# Designing a minibinder against an Actinomycetes lactoylglutathione lyase

Target sequence: MKLAHAPMTQLAWVVEDIEMAEKELATGLAGVRWTRLESVHFGPEGSTYRGAPADFVAHISLGYVGELQLELIQPVRGESIYSEFLFEHGPGLHHACWEVDDIATALGDLTPVQAGSMAGGDLEFAYVDLGLPGIPLAEFVRVGPGMRAFFNSLKETS

Starting binder sequence: MSKKEEKRKEIEKITKEIRKLLKELQEKMNEFLELAEDGDDDEDDDEREQLAKEIETLVTKINNNIKKIIKLIKKS

Here is the predicted structure of the unmutated complex.
């Protein structure tokens, strides 16, 4: 397992009701503006879930506190690490994320529990259990130039 | 000070604490993973365990402060 010396860039929660969570956390984090990505599909051609082709949908919201990205995830349908978490634990803090230059290098010999790509490969991600205290999973992401520009635009509005 | 202004001031206080705790969590989590990358040394095991306890405390404090704000919002 090799990290590219980047700091932790995201904290993420799994929630039952993303609209309510946005309102509660916007108040609690004073001025976080949420950008909602409604009904994001993680399909079998781009994603895996526990070693098999994935097929799930989630609502995702992104916001910022300084340089730290906050993510809210509501599982909508299909099996995923998010629906597992909600079923077993209820809503709560789900993962911490690091941006890496190369996901395979960051993983080393570890097998991710969920992985994939979005935006035509401009975002790649992998979730792995690293034994993090207080947080169930780690996520590694590789952020391409288009997704970088999108994230930067979100920071500018917060 | 009105009740509305007192509630707003309390929410602001808790919000500042959450922001502080998020920064501390980020720093300690990065340190925790750096030790894990180097982690074949027995001294690193002790440092990792102490750091893990600190991180769990931070997570608990963040969750508790979020709960406080939710309670204040729901109070009529």
């Amino acid at each position: 397992m090799k990290l590219a010396h980047a700091p932790m860039t995201q904290l993420a929660w799994v929630v039952e009701d993303i609209e309510m969570a946005e309102k509660e956390l916007a108040t609690g984090l004073a001025g976080v503006r949420w950008t909602r990505l409604e009904s994001v599909h993680f399909g079998p051609e781009g994603s895996t879930y526990r070693g098999a082709p994935a097929d799930f949908v989630a609502h995702i919201s992104l916001g910022y506190v300084g340089e730290l990205q906050l993510e809210l995830i509501q599982p909508v349908r299909g099996e995923s690490i998010y629906s597992e978490f909600l079923f077993e634990h209820g809503p709560g803090l789900h993962h911490a994320c690091w941006e890496v230059d190369d996901i395979a290098t960051a993983l080393g010999d570890l097998t991710p529990v969920q992985a994939g790509s979005m935006a035509g490969g401009d975002l790649e991600f992998a979730y792995v259990d690293l034994g993090l205290p207080g947080i169930p999973l780690a996520e590694f992401v590789r952020v391409g130039p288009g997704m970088r520009a999108f994230f930067n635009s979100l920071k500018e509005t917060s | 000070m009105s009740k509305k202004e007192e509630k707003r001031k309390e929410i602001e206080k808790i919000t500042k604490e959450i922001r502080k705790l998020l920064k501390e969590l980020q720093e300690k989590m990065n340190e925790f993973l750096e030790l894990a990358e180097d982690g074949d040394d027995d001294e690193d095991d002790d440092e990792r365990e102490q750091l893990a306890k600190e991180i769990e405390t931070l997570v608990t404090k963040i969750n508790n402060n979020i709960k406080k704000i939710i309670k204040l919002i729901k109070k009529s």

All structures and binding changes here are computed, not measured, with each outcome reflecting how a structure prediction model rates that variant's interface.

## The middle and end of binder helix 1

Q: What does Leu22Phe/Phe32Pro do to the starting binder?

A: Predicted binding is greatly reduced, and the model finds no reliable docking. Binder Leu22 only grazed target Leu11, Leu29 and Leu68, while Phe32 rested on target Leu132 and Pro133. Proline removes that aromatic surface and tends to break helices, making it the likelier culprit.

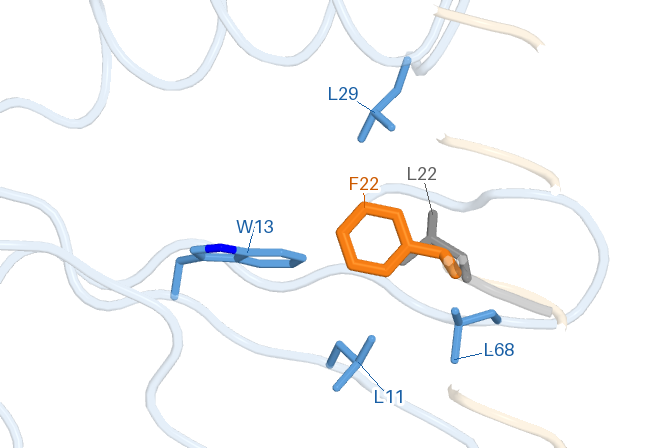
Leu22Phe on the earlier pose near target Leu11, Leu29 and Leu68, with the old side chain gray, the new one orange and target residues blue. Only one of the repeated predictions is pictured each time, with dashes for its possible hydrogen bonds; the description keeps to bonds found in a majority of the models.

Q: The starting binder remains the current lead. How does Glu37Arg/Ala52Glu compare?

A: It comes out behind in the prediction. Binder Glu37 touched target Met1 and Leu3 and hydrogen-bonded to the Leu3 backbone. Arginine lies against target Leu3 and Ala4 without that bond. Binder Glu52 still meets target Pro133, but brings charge to a nonpolar ring. Either swap could be responsible.

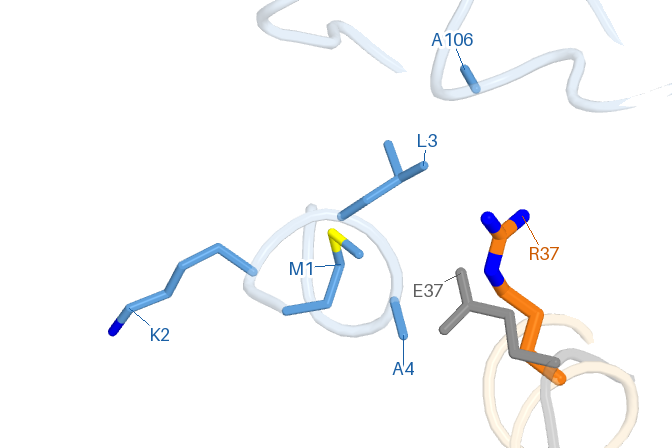
Glu37Arg beside target Met1, Lys2, Leu3 and Ala4.

Q: What about Leu22Arg/Glu37Ala?

A: The binder is far less likely to bind, by the model, and has no dependable pose. Arg22 would put a charge among the target's leucines, where burial is probably costly. Ala37 also lacks the side chain that bonded to target Leu3.

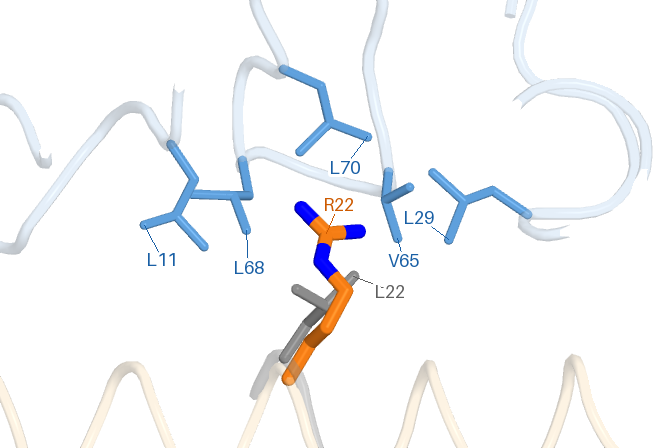
Leu22Arg on the earlier pose near target Leu11, Leu29 and Leu68.

Q: How does Leu25Val/Leu33Tyr fare?

A: This step is predicted to impair binding. Binder Leu25 lay on target Leu11, whereas the shorter valine merely brushes target Met8. Tyr33 keeps target Leu3 but trades Trp98 for Ala4, and binder Glu37 loses its backbone bond. New helix 2 contacts with target Trp13 and Glu24 apparently do not compensate.

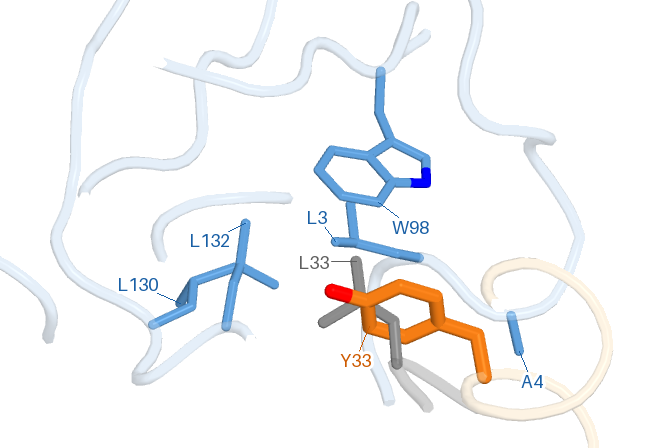
Leu33Tyr near target Leu3, Ala4 and Trp98.

## Along helix 1 and across to helix 2

Q: What follows from Thr15Leu/Asn30Asp?

A: Predicted binding falls sharply, leaving no trustworthy complex. Binder Thr15 sat against target Leu29 and Ala30, where leucine may be too bulky. Binder Asn30 touched target Pro7 and hydrogen-bonded to the Met8 backbone and Trp98. Aspartate has a similar shape but adds charge, and this step cannot separate the two effects.

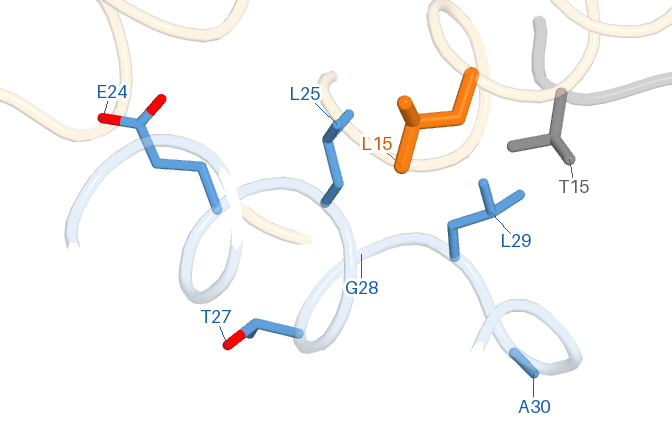
Thr15Leu near target Gly28, Leu29 and Ala30.

Q: And Asn30Asp/Leu33Tyr/Glu37Ser?

A: These swaps are expected to reduce affinity severely, and the docking is uncertain. All three alter residues that held the target's N-terminal loop. Tyrosine may fit poorly between target Leu3 and Trp98, and serine may be too short to reach the Leu3 backbone.

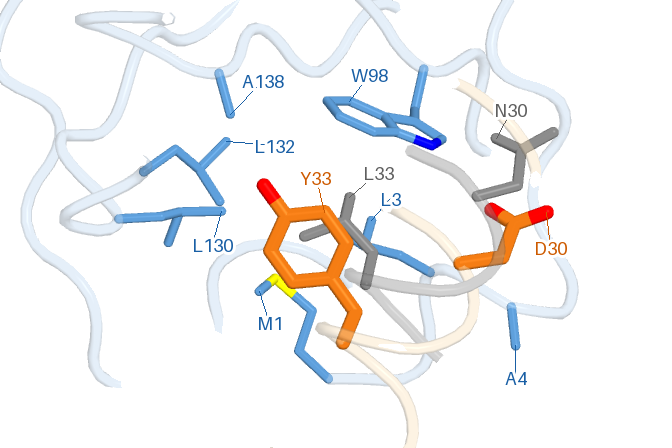
Leu33Tyr and Asn30Asp near target Leu3, Ala4 and Trp98.

Q: Where does Leu25Phe/Phe32Tyr/Glu56Ser land?

A: It lands far behind in the prediction. Binder Phe25 adds target Met8 to its Leu11 contact, but Tyr32 loses target Leu132 and Ser56 hardly reaches target Pro133. Binder Asn30 also loses target Pro7 and the Met8 backbone bond, suggesting that the larger rings shift the helix.

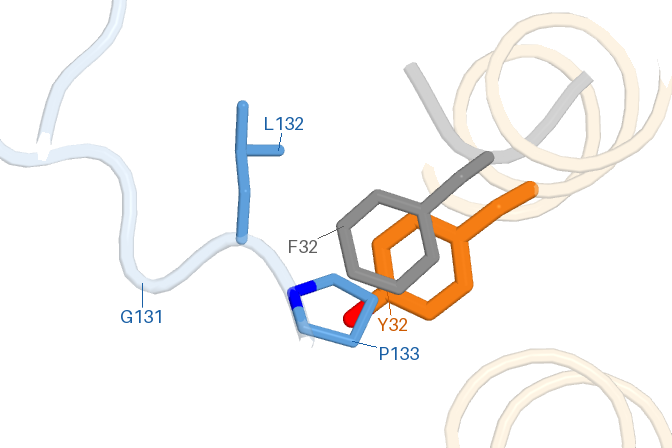
Phe32Tyr beside target Leu132 and Pro133.

Q: How does the model judge Leu25Met/Phe32Met/Ile69Gln?

A: Predicted binding is much reduced. Binder Met25 only skims target Leu11, Met32 keeps target Leu132 but loses Pro133, and Gln69 keeps target Gly28 but loses Thr27. Binder Glu56 also leaves Pro133. Flexible side chains may cover these shallow surfaces less well than a ring or a branched chain.

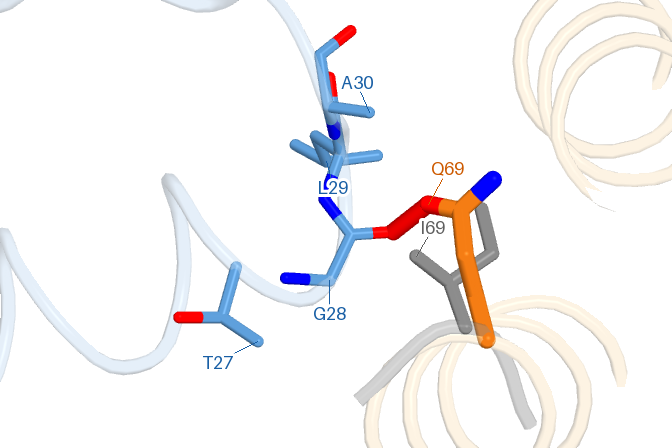
Ile69Gln near target Thr27 and Gly28, with the old binder laid onto the new pose.

Q: What happens with Thr15Met/Asn30Val?

A: Binding becomes far less likely, by the model, with no settled pose. Valine's side chain cannot make the hydrogen bonds that binder Asn30 formed with target Met8 and Trp98. Methionine, like leucine earlier, may crowd target Leu29 and Ala30.

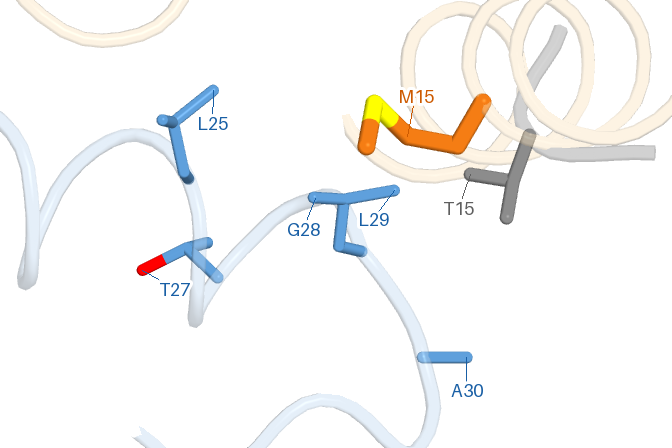
Thr15Met near target Gly28, Leu29 and Ala30.

## The nonpolar center and the N-terminal loop

Q: What is the effect of Leu25Met/Glu37Leu?

A: Predicted binding is essentially unchanged, so the current lead stays. Binder Met25 lightly touches target Met8 and Leu11, and Leu37 makes no lasting contact. Glu37's bond to target Leu3 therefore looks dispensable, and Met25 alone probably does not explain the earlier drop.

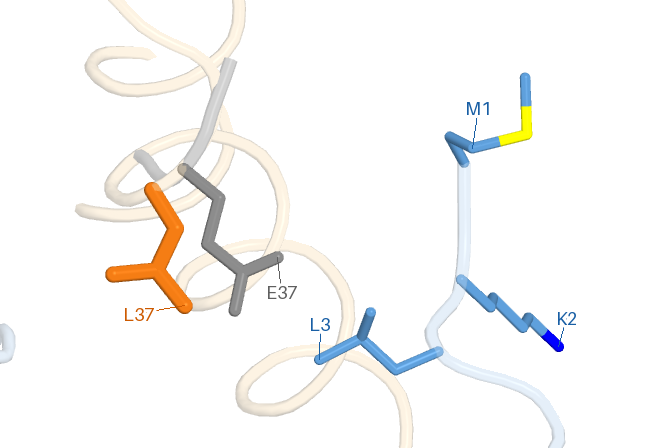
Glu37Leu beside target Met1, Lys2 and Leu3.

Q: How about Leu25Ala/Met29Lys/Ile70Thr?

A: This step is predicted to impair binding heavily, and no reliable complex emerges. Binder Met29 nestled among target Met8, Trp98, Leu132 and Ile135, an oily pocket that should suit lysine's charge poorly. The other swaps shorten side chains that reached target Leu11 and Glu24.

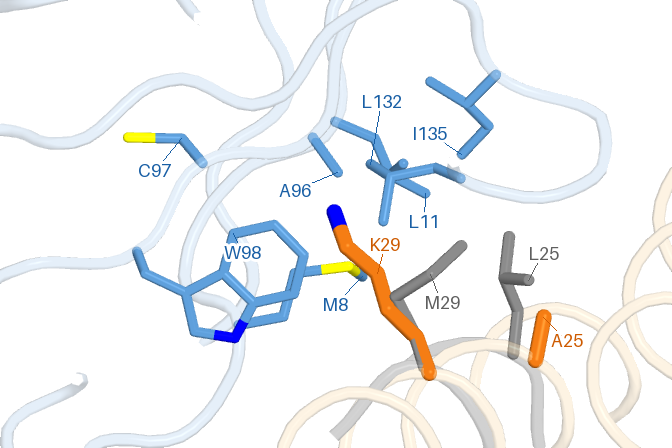
Met29Lys and Leu25Ala on the earlier pose near target Met8, Leu11, Trp98 and Ile135.

Q: What does Met29Leu/Ile73His do?

A: The prediction is about level, and neither swap is kept. Binder Leu29 retains target Met8, Trp98 and Ile135 while losing Leu132, and His73 makes only faint contact with target Thr27. The pocket seems to accept another nonpolar residue of similar size.

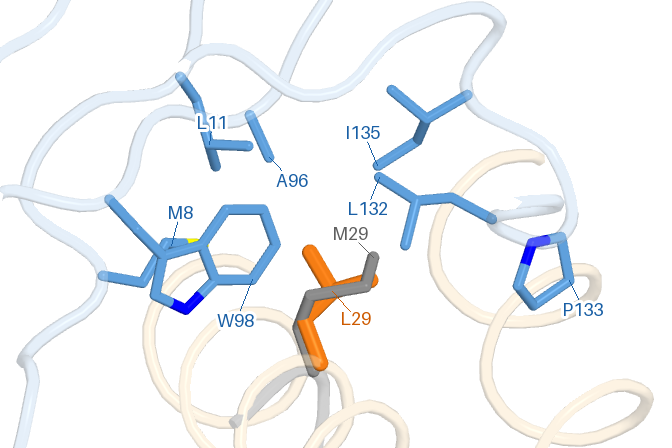
Met29Leu among target Met8, Trp98, Leu132 and Ile135.

Q: How does Asn30Asp/Leu33Val/Ile69Val compare?

A: It is predicted to improve binding and becomes the current lead. Binder Asp30 keeps target Pro7 and the Met8 backbone bond, though not the Trp98 bond. Val33 still meets target Leu3 and Trp98, and Val69 still meets target Thr27 and Gly28. Binder Lys74 gains a salt bridge to target Glu24. Smaller side chains may let the helices settle closer, though no single swap can be credited. Asp30's earlier failures evidently depended on its companions.

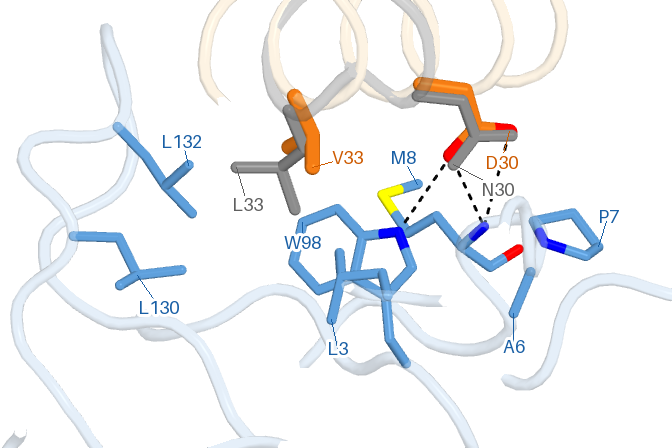
Asn30Asp and Leu33Val near target Leu3, Pro7, Met8 and Trp98.

Q: From this lead, what does Asp30Trp/Val33Phe do?

A: Expected affinity drops steeply, and the model cannot place the binder reliably. Tryptophan replaces the small group that bonded to the target's Met8 backbone, while phenylalanine must fit by target Leu3 and Trp98. Two large rings probably overcrowd the site.

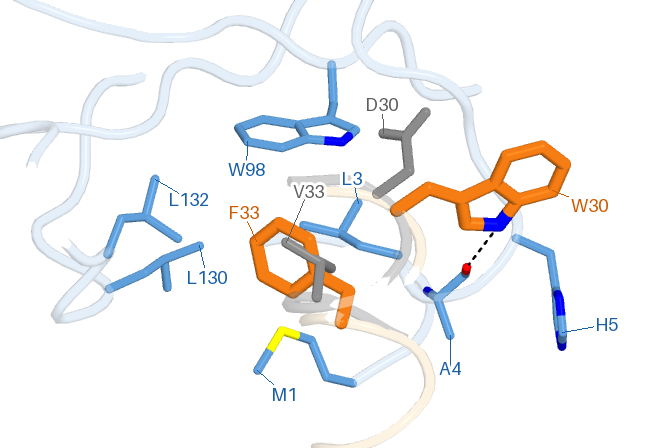
Val33Phe and Asp30Trp near target Leu3, His5 and Trp98.

## Helix 2 and the rim of the interface

Q: What comes of Glu37Met/Val59Asn/Lys74Asn?

A: The variant falls far behind in the prediction, without a credible pose. Asn59 puts a polar amide where binder Val59 lay on target Leu93 and Gly134, and Asn74 cannot form the salt bridge to target Glu24. Since binder position 37 tolerated leucine, the helix 2 swaps are the stronger suspects.

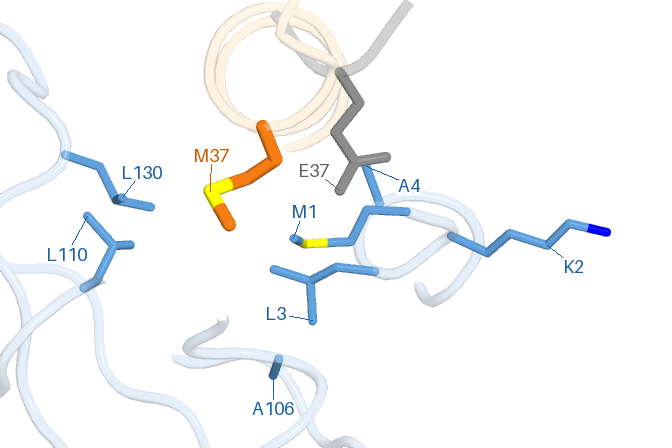
Glu37Met beside target Met1, Lys2 and Leu3.

Q: How does Ala36Met/Ile66Leu fare?

A: The pair is expected to enhance affinity and carries forward as the current lead. Binder Ala36 had no stable contact, but methionine reaches target Met1 and Leu130. Leu66 keeps target Leu25 and adds Gly28, and binder Glu34 gains a hydrogen bond to target His5. The added nonpolar coverage may outweigh the contacts that binder Thr15 and Ile18 lose around target Gly28 and Leu29.

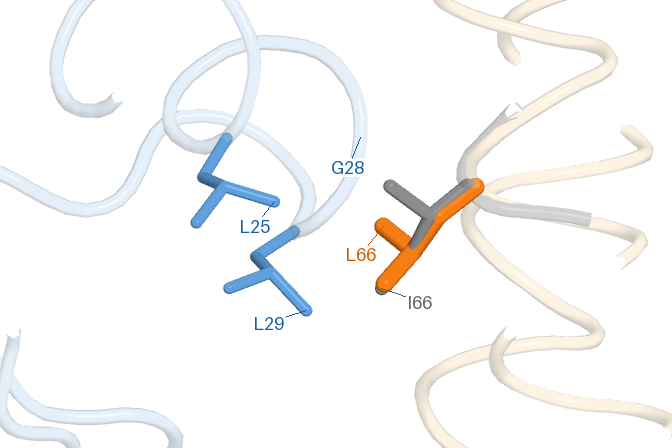
Ile66Leu near target Leu25, Gly28 and Leu29.

Q: And Glu34Gln/Val59Ala/Lys74Phe?

A: Predicted binding is greatly reduced. Binder Gln34 loses the bond to target His5, and Ala59 scarcely reaches target Leu93 and Gly134. Phe74 rests on target Lys23, replacing a contact with Glu24 that had already grown faint. Both swaps tried for Val59 accompany large losses, hinting that its nonpolar bulk matters.

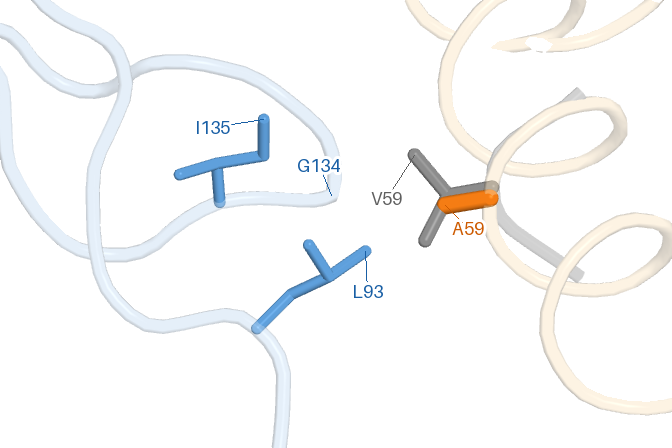
Val59Ala near target Leu93, Gly134 and Ile135.

## The early turns of helix 1

Q: What is the result of Ile18Phe/Leu22Tyr/Glu56Arg?

A: The binder is less likely to bind, by the model. Binder residues 18 and 22 previously only grazed the target. Phe18 now lies on target Leu29, Val65 and Leu70, while Tyr22 spreads over target Met8, Leu11 and Leu68 and hydrogen-bonds to the target backbone at Leu11 and Gln69. Arg56 keeps target Pro133. Binder Glu34 loses target His5 and Leu66 loses target Leu25, but the contacts do not clearly explain the decline.

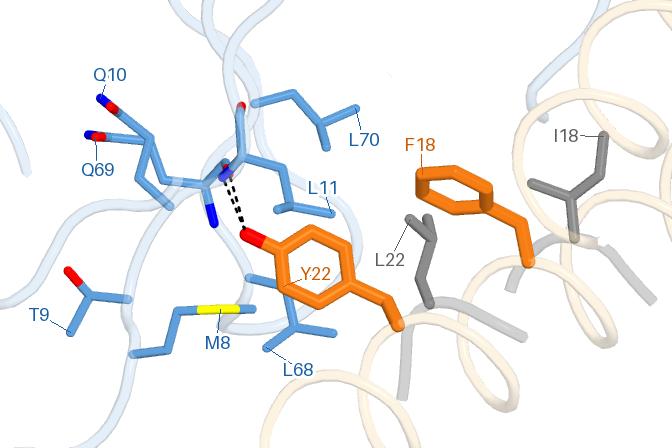
Leu22Tyr and Ile18Phe near target Met8, Leu11, Leu68 and Leu70.

Q: What does Thr15Ala/Ile18Thr do?

A: It comes out ahead in the prediction, and both swaps are kept. Binder Ala15 adds target Leu29 to its Gly28 and Ala30 contacts. Thr18, Arg19 and Leu22 also settle onto target Leu29, although binder Leu66 loses target Leu25. Less bulk plausibly lets helix 1 approach more closely, consistent with the losses when position 15 held leucine or methionine.

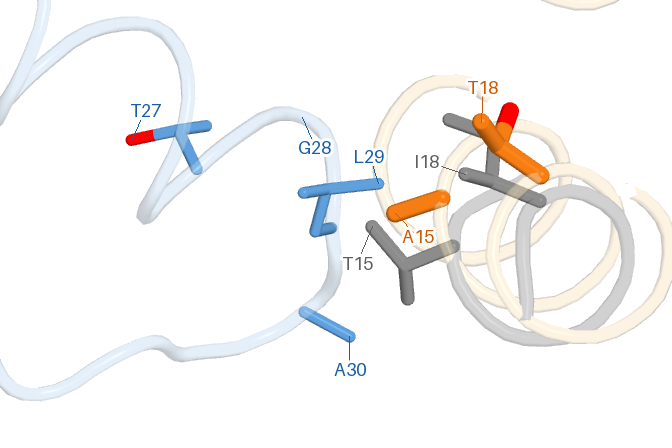
Thr15Ala and Ile18Thr beside target Gly28, Leu29 and Ala30.

## The complete interface

The best design carries Thr15Ala/Ile18Thr/Asn30Asp/Leu33Val/Ala36Met/Ile66Leu/Ile69Val. Its predicted binding is far better than the starting binder's, and its interface is modelled with confidence.

Final binder sequence: MSKKEEKRKEIEKIAKETRKLLKELQEKMDEFVELMEDGDDDEDDDEREQLAKEIETLVTKINNNLKKVIKLIKKS

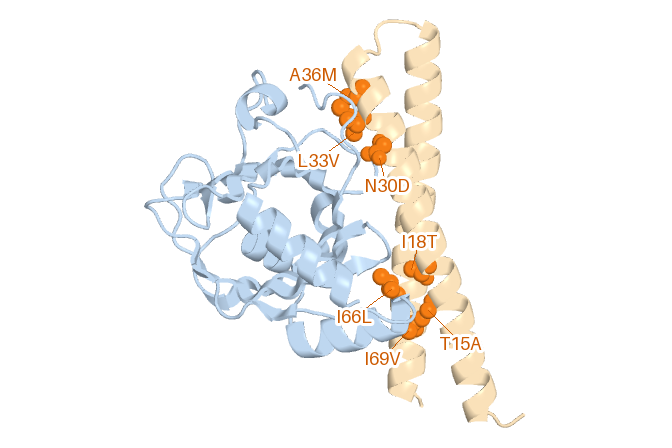
The final complex, with the target pale blue, the binder pale orange and side chains that differ from the start as orange spheres.

Because swaps came in groups, preferences at single positions are inferences. The predictions favor a nonpolar center: binder Met29 or leucine in the target's Met8/Trp98/Ile135 pocket, Leu25 on target Leu11, Phe32 on target Leu132 and Pro133, and Val59 on target Leu93 and Gly134.

Along the target's N-terminal loop, they favor binder Gln26 and Asp30 bonding to the Met8 backbone, with Asp30 also reaching Trp98 in the final design. Compact Val33 fits by target Leu3, Glu34 bonds to target His5, and Met36 covers target Met1. Around target Thr27 to Ala30, they favor small Ala15 and Thr18, Arg19 bonding to the backbone, and aliphatic Leu66 and Val69.

The predictions argue against charge at binder positions 22 and 29, proline within helix 1, a polar or tiny residue at 59, and bulk at 15, 30 and 33. On this target, the model appears to reward a close fit more than larger side chains with extra contacts.